How does a small protein grip a surface where greasy side chains lie among charges and exposed backbone? It has to cover the former while giving any polar group it buries a substitute for water. That was the problem posed by this site on the PTS sugar transporter subunit IIB from an unclassified Spiroplasma.

Our target: MERKILLACSAGMSTSMVVNKMEKLAQQRNEKCEILALPASDAMDRLNEGWEIILLGPQVRFLETQFKQAAQKQGLDLPIAIIPFQDYAVADADKIFKLVEKTLVNFKK

Our starting minibinder, 81 residues long: SNYENYDREDLRTIYFFLQDMLEVLRKHAENGHGDYDDDEYEDFRNDVRRAVAFARRVMRQLGVESPEMERLMRKLARYVN

A model of the two together, with the target as the first chain:
Amino acid sequence: MERKILLACSAGMSTSMVVNKMEKLAQQRNEKCEILALPASDAMDRLNEGWEIILLGPQVRFLETQFKQAAQKQGLDLPIAIIPFQDYAVADADKIFKLVEKTLVNFKK
Amino acid sequence: SNYENYDREDLRTIYFFLQDMLEVLRKHAENGHGDYDDDEYEDFRNDVRRAVAFARRVMRQLGVESPEMERLMRKLARYVN
């Protein structure tokens, strides 16, 4: 399975832990996964780079509407999902990947 | 998730998550309410309350006392209680 994910976040150590665990789990599963984590403002400027999905950390979930509007202005059909705080708080990569798959399936409608 | 056996690495991960939440609260207080409407900010404050409760449940399950975590949770409480 191959994924290209933009994670919009607040700056901090918890984001590095989430990305590290997601990358480690993908490697353990022998799956390709590209994850770029950026502060929300930087992520907003890089929406048009072929991402399959935008994940919002719970600390920036209040920016969901702004992300949707920015994607819409660029004519991008991008799935956007908010990572539940409990899954983010323990860096539960398995649950986060399940969120990605659910979001992609629902978006194809 | 919270249905499973958590370990000390999970508690460490939660600590950094709460620290990041504190920085969001501090930044919001420093800049006023310009970036949030009242409902969005209240939703975030509710998330902080739930995250603190989650951290306490994990510490209870592990039988662990953490002065660092207690200090962090007290700082968070100033913004949400």

Every structure and outcome here reflects how a prediction model saw the interface, and none was measured in a laboratory.

## Round 1: Arg50Leu

We begin in the binder's second helix, where Arg50 rested against target Phe85. For Arg50Leu, the predicted consequence was far worse binding. The variant had no reliable placement on the target, so we cannot tell whether arginine's reach or its charge was missed. The starting design stayed.

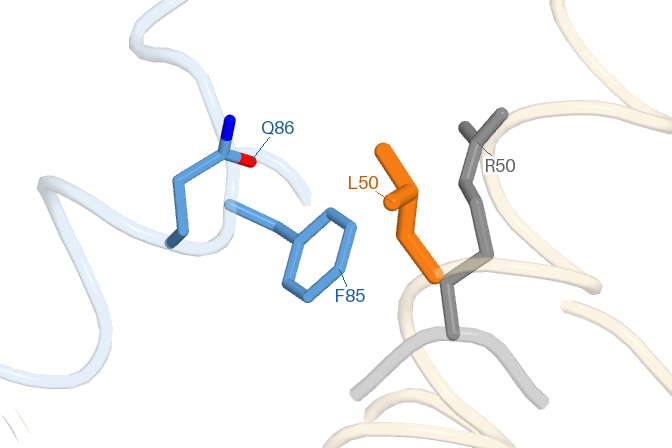
Arg50Leu near target Phe85 and Gln86, with the old side chain gray, the new one orange and target residues blue. Here and below, any dashes link polar atoms that lie close in one sampled model; only those that persist from model to model count as bonds in the text.

## Round 2: Tyr41Phe

Tyr41, in the same helix, had no steady partner on the target. Variant Tyr41Phe behaved as an improved binder in the model and became the best design so far. Both the new ring and binder Val24 now met target Phe62. Removing the hydroxyl probably let the ring settle into a nonpolar cluster.

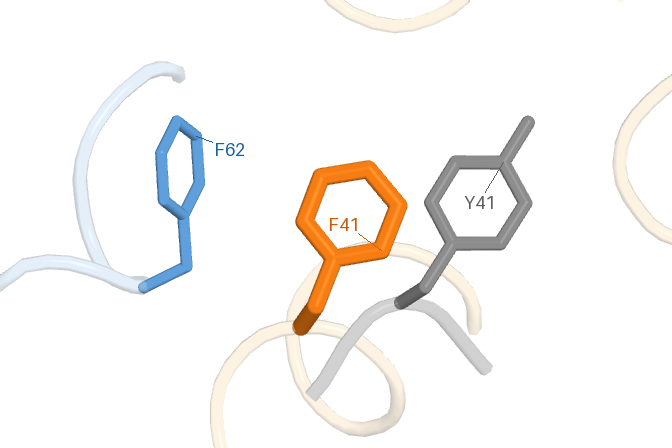
Tyr41Phe beside target Phe62.

## Round 3: Arg57Trp

Farther along that helix, Arg57 only grazed target Gln86. Arg57Trp probably left the binder holding on far less tightly, judging by the prediction. No dependable pose emerged, leaving no contacts to explain the loss, and arginine stayed.

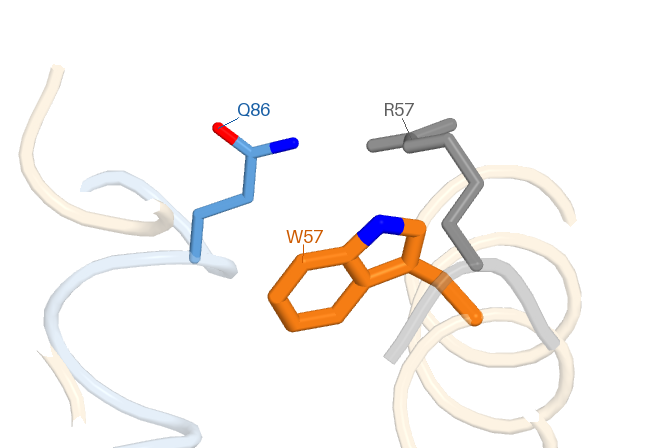
Arg57Trp laid onto the earlier design's pose, near target Gln86.

## Round 4: Tyr3Trp and Phe41Leu

Tyr3, in the binder's opening loop, lacked a steady contact, while Phe41 leaned on target Phe62. On this prediction, Tyr3Trp with Phe41Leu made binding about the same, and neither was kept. The binder shifted, Trp3 reached target Val90, and Leu41 lost hold of target Phe62. Gains and losses may have cancelled.

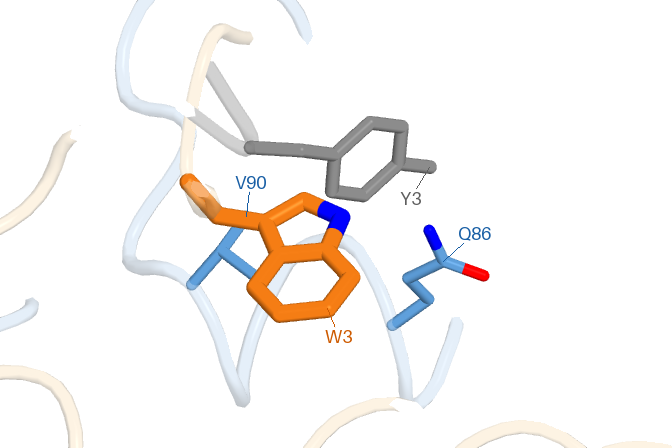
Tyr3Trp near target Gln86 and Val90, with the old binder laid onto the new pose.

## Round 5: Tyr3Phe

The same unengaged tyrosine next became phenylalanine. When Tyr3Phe was introduced into the best design so far, predicted binding was greatly weakened, and the mutation was dropped. The model found no convincing pose. Nothing in the contacts explains why one hydroxyl mattered so much.

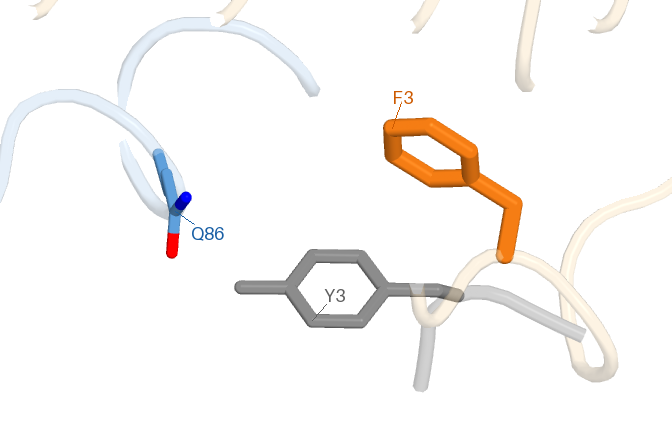
Tyr3Phe laid onto the earlier design's pose, near target Gln86.

## Round 6: Glu40Leu

Glu40, in the binder's second helix, touched target Phe62 and hydrogen-bonded to the backbone and side chain of target Thr65, close to the like charge of target Glu64. The computed consequence of Glu40Leu was worse binding, so glutamate stayed. Leucine still touched target Phe62 but could not make those hydrogen bonds, which were apparently worth more than relief from repulsion.

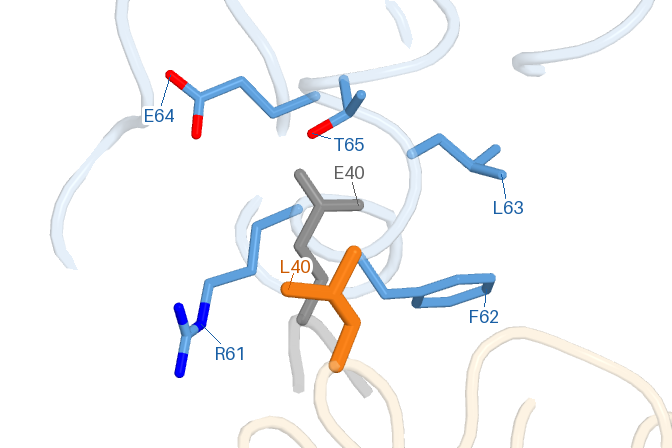
Glu40Leu among target Phe62, Glu64 and Thr65.

## Round 7: Thr13Ser

Over in the binder's first helix, Thr13 lay against target Met17 and Val90. Variant Thr13Ser was modelled as an improved binder and carried forward. Serine kept the methionine contact and hydrogen-bonded to the backbone of target Ala89. Shedding a methyl group may have freed the hydroxyl to turn that way.

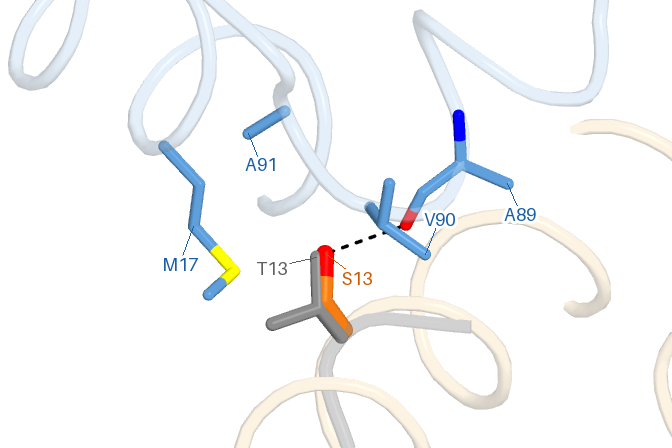
Thr13Ser with target Met17, Ala89 and Val90.

## Round 8: Tyr36Gly and Asp43Gly

The binder's loop residue Tyr36 covered target Phe62 and Leu63, and its second-helix Asp43 brushed target Arg61. Replacing both with glycine probably left the grip about as tight, according to the model, and the pair was set aside. Gly36 had no steady contact, while Gly43 still skimmed the arginine. The tyrosine's packing seemed dispensable, at least in this combination.

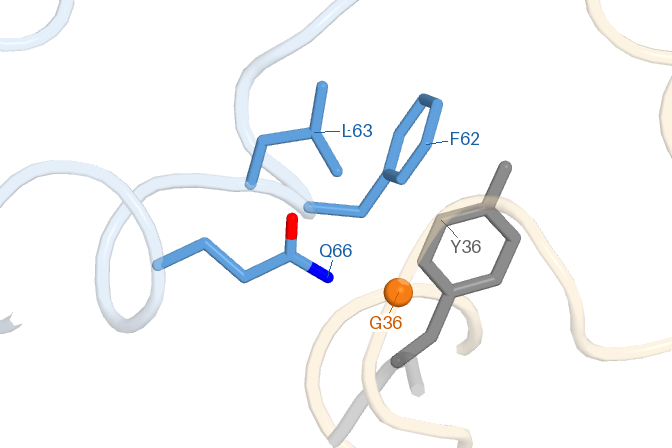
Tyr36Gly with target Phe62, Leu63 and Gln66.

## Round 9: Asp10Tyr

Asp10, early in the binder's first helix, sat against target Val90. On this prediction, Asp10Tyr made binding much weaker, and it was discarded. Tyrosine still reached the valine, but binder Tyr6 no longer did, and distant binder Phe41 left target Phe62. Perhaps the bulky ring disturbed the fit across the site.

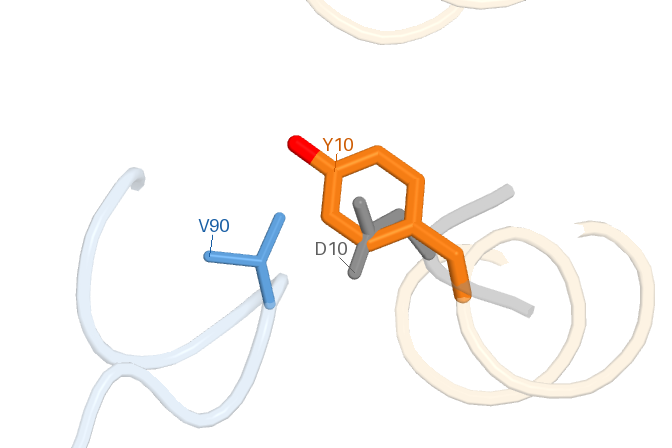
Asp10Tyr beside target Val90.

## Round 10: Arg50Ile

We return to binder Arg50, still lying against target Phe85. When Arg50Ile entered the best design so far, modelled binding fell sharply, so arginine remained. As with leucine, no trustworthy pose appeared. Together, the two results suggest that a shorter, purely greasy chain could not replace this long, charged one.

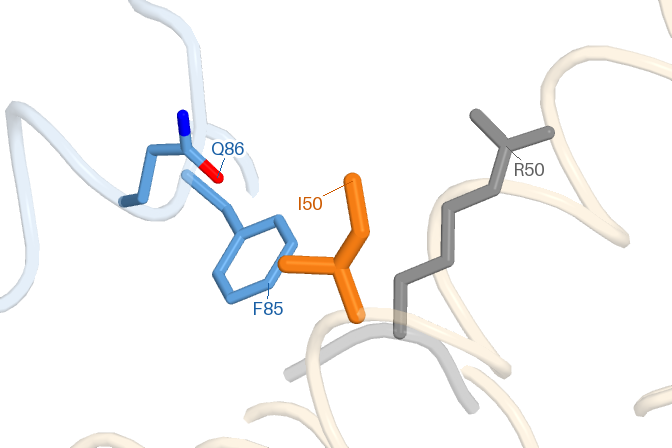
Arg50Ile near target Phe85 and Gln86.

## Round 11: Asp47Leu

One helical turn away, binder Asp47 formed a salt bridge with target Arg61 and touched target Phe85. For Asp47Leu, the expected consequence was far worse binding, and it was not kept. Leucine touched both partners, but the salt bridge vanished, the pose shifted, and hydrogen bonds to target Ala89 broke. The charge pair likely helped hold the binder in register.

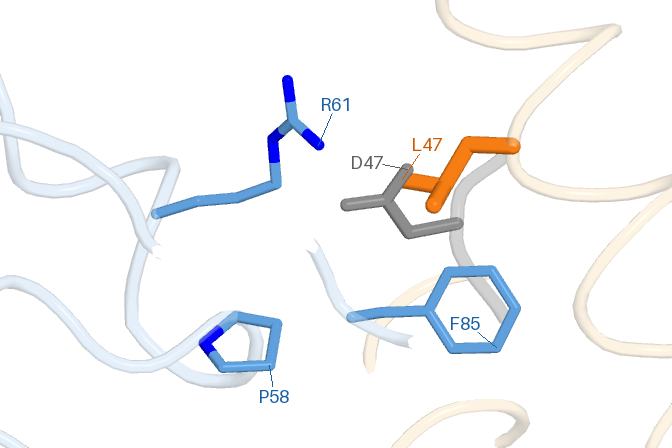
Asp47Leu among target Pro58, Arg61 and Phe85.

## Round 12: Asp37Leu

Asp37, in the loop before the binder's second helix, made no lasting contact. Variant Asp37Leu behaved as a better binder in the prediction and was adopted. Leucine only just reached target Thr65, which explains little. Removing a negative charge from an acidic stretch of the binder may also have helped.

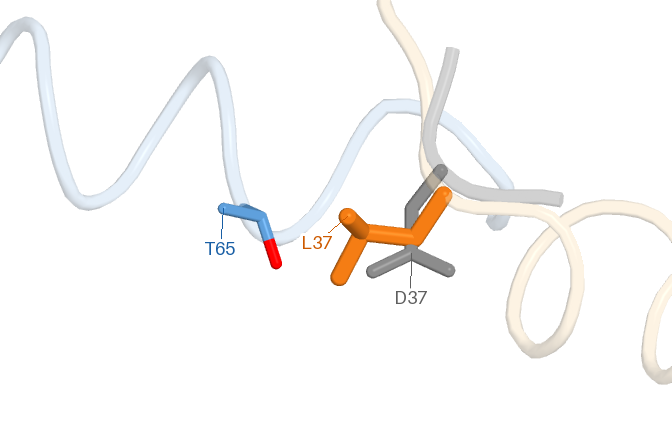
Asp37Leu beside target Thr65.

## Round 13: Phe54His

Phe54, in the binder's second helix, spanned target Phe85, Gln86 and Val90. By the model's account, Phe54His probably loosened the grip, so phenylalanine stayed. Histidine retained only the contact with target Phe85. A smaller, more polar ring was presumably a poorer cover for this largely nonpolar patch.

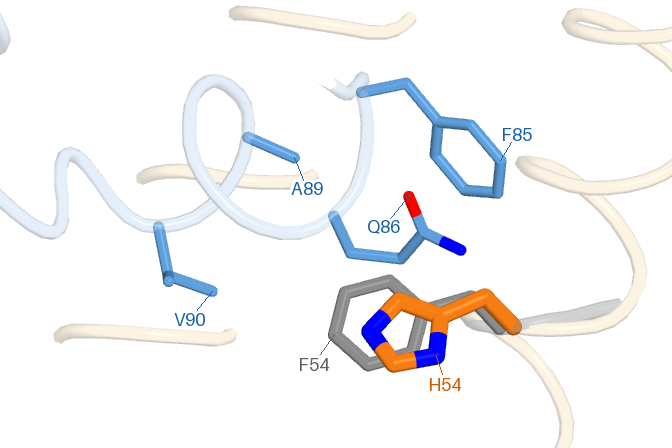
Phe54His with target Phe85, Gln86 and Val90.

## Round 14: Asp10Gln and Ala51Ser

Binder Asp10 touched target Val90 from the first helix, and binder Ala51 touched target Phe85 from the second. On this prediction, Asp10Gln with Ala51Ser made binding stronger, and both were kept. Each retained its partner, while binder Ser13 gained target Val90 and binder Phe16 gained target Met17. The first helix may have seated more closely, but we cannot credit either mutation alone.

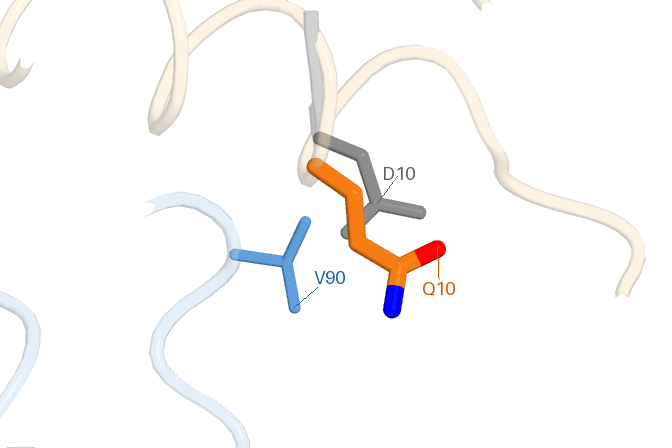
Asp10Gln beside target Val90.

## Round 15: Glu40Lys and Asp47Ala

Recall that binder Glu40 hydrogen-bonded to target Thr65, and binder Asp47 paired with target Arg61. When Glu40Lys and Asp47Ala were introduced together, computed binding was greatly weakened, and both acids stayed. The replacements hardly reached the target. Losing the hydrogen bonds and salt bridge was the likely cause, though the share of each is unknown.

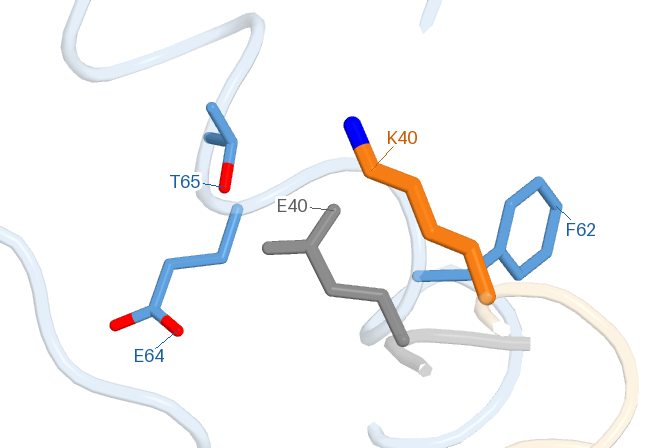
Glu40Lys among target Phe62, Glu64 and Thr65.

## Round 16: Asp20Glu and Glu68Ala

Asp20, in the binder's first helix, touched target Gly12 and hydrogen-bonded to target Ser14, while Glu68, in its third, had no steady contact. With Asp20Glu and Glu68Ala, predicted binding held about level, and neither was adopted. Glu20 hydrogen-bonded to target Gln59 and the backbone of target Met13 and Ser14, while Ala68 remained unengaged. This polar spot apparently had room for either acid.

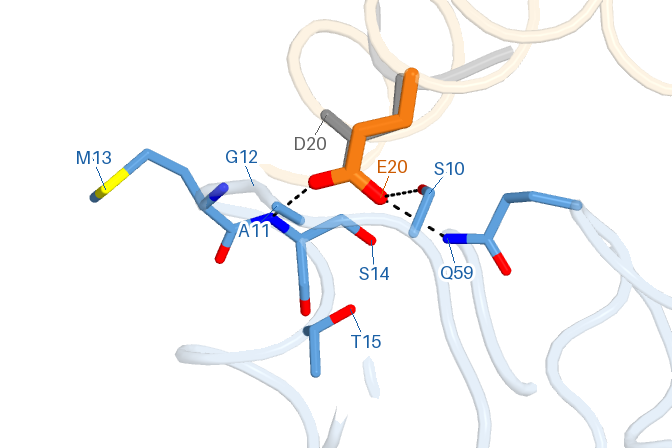
Asp20Glu among target Gly12, Met13, Ser14 and Gln59.

## What this target wanted

The best design overall carried Asp10Gln, Thr13Ser, Asp37Leu, Tyr41Phe and Ala51Ser. It was predicted to bind far better than the start, with a confidently modelled interface.

Its sequence: SNYENYDREQLRSIYFFLQDMLEVLRKHAENGHGDYLDDEFEDFRNDVRRSVAFARRVMRQLGVESPEMERLMRKLARYVN

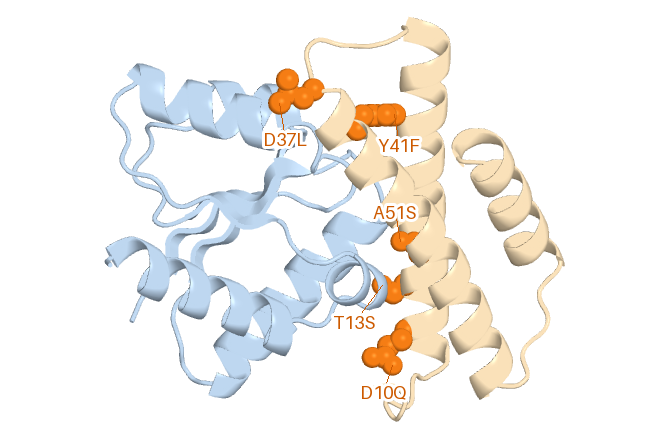
The final complex, with the target pale blue, the binder pale orange and side chains that differ from the start as orange spheres.

So what should we take away? The predictions favored nonpolar rings against the target's greasy patches: binder Phe41, with Val24, against target Phe62, and binder Phe54 across target Phe85 and Val90. Binder Phe16 and Phe17 also packed broadly, though neither was tested.

Around those rings, the predictions favored well-placed polar groups. Binder Ser13 offered a small hydroxyl to the backbone of target Ala89, binder Glu40 hydrogen-bonded to target Thr65, and binder Asp47 paired with target Arg61. Either acid seemed to serve at binder position 20. The model also preferred arginine at binder positions 50 and 57, leucine at 37, and Gln10 together with Ser51.

What the predictions discouraged was trading Glu40, Asp47 or Arg50 for greasy side chains, putting histidine at 54, or introducing tyrosine at 10 or tryptophan at 57. Even binder Tyr3 fared badly as phenylalanine, so a lack of contacts did not make a position safe to change. Added hydrophobicity was favored only at the patch around target Phe62 and Thr65, and only where it cost no hydrogen bond or salt bridge to the target.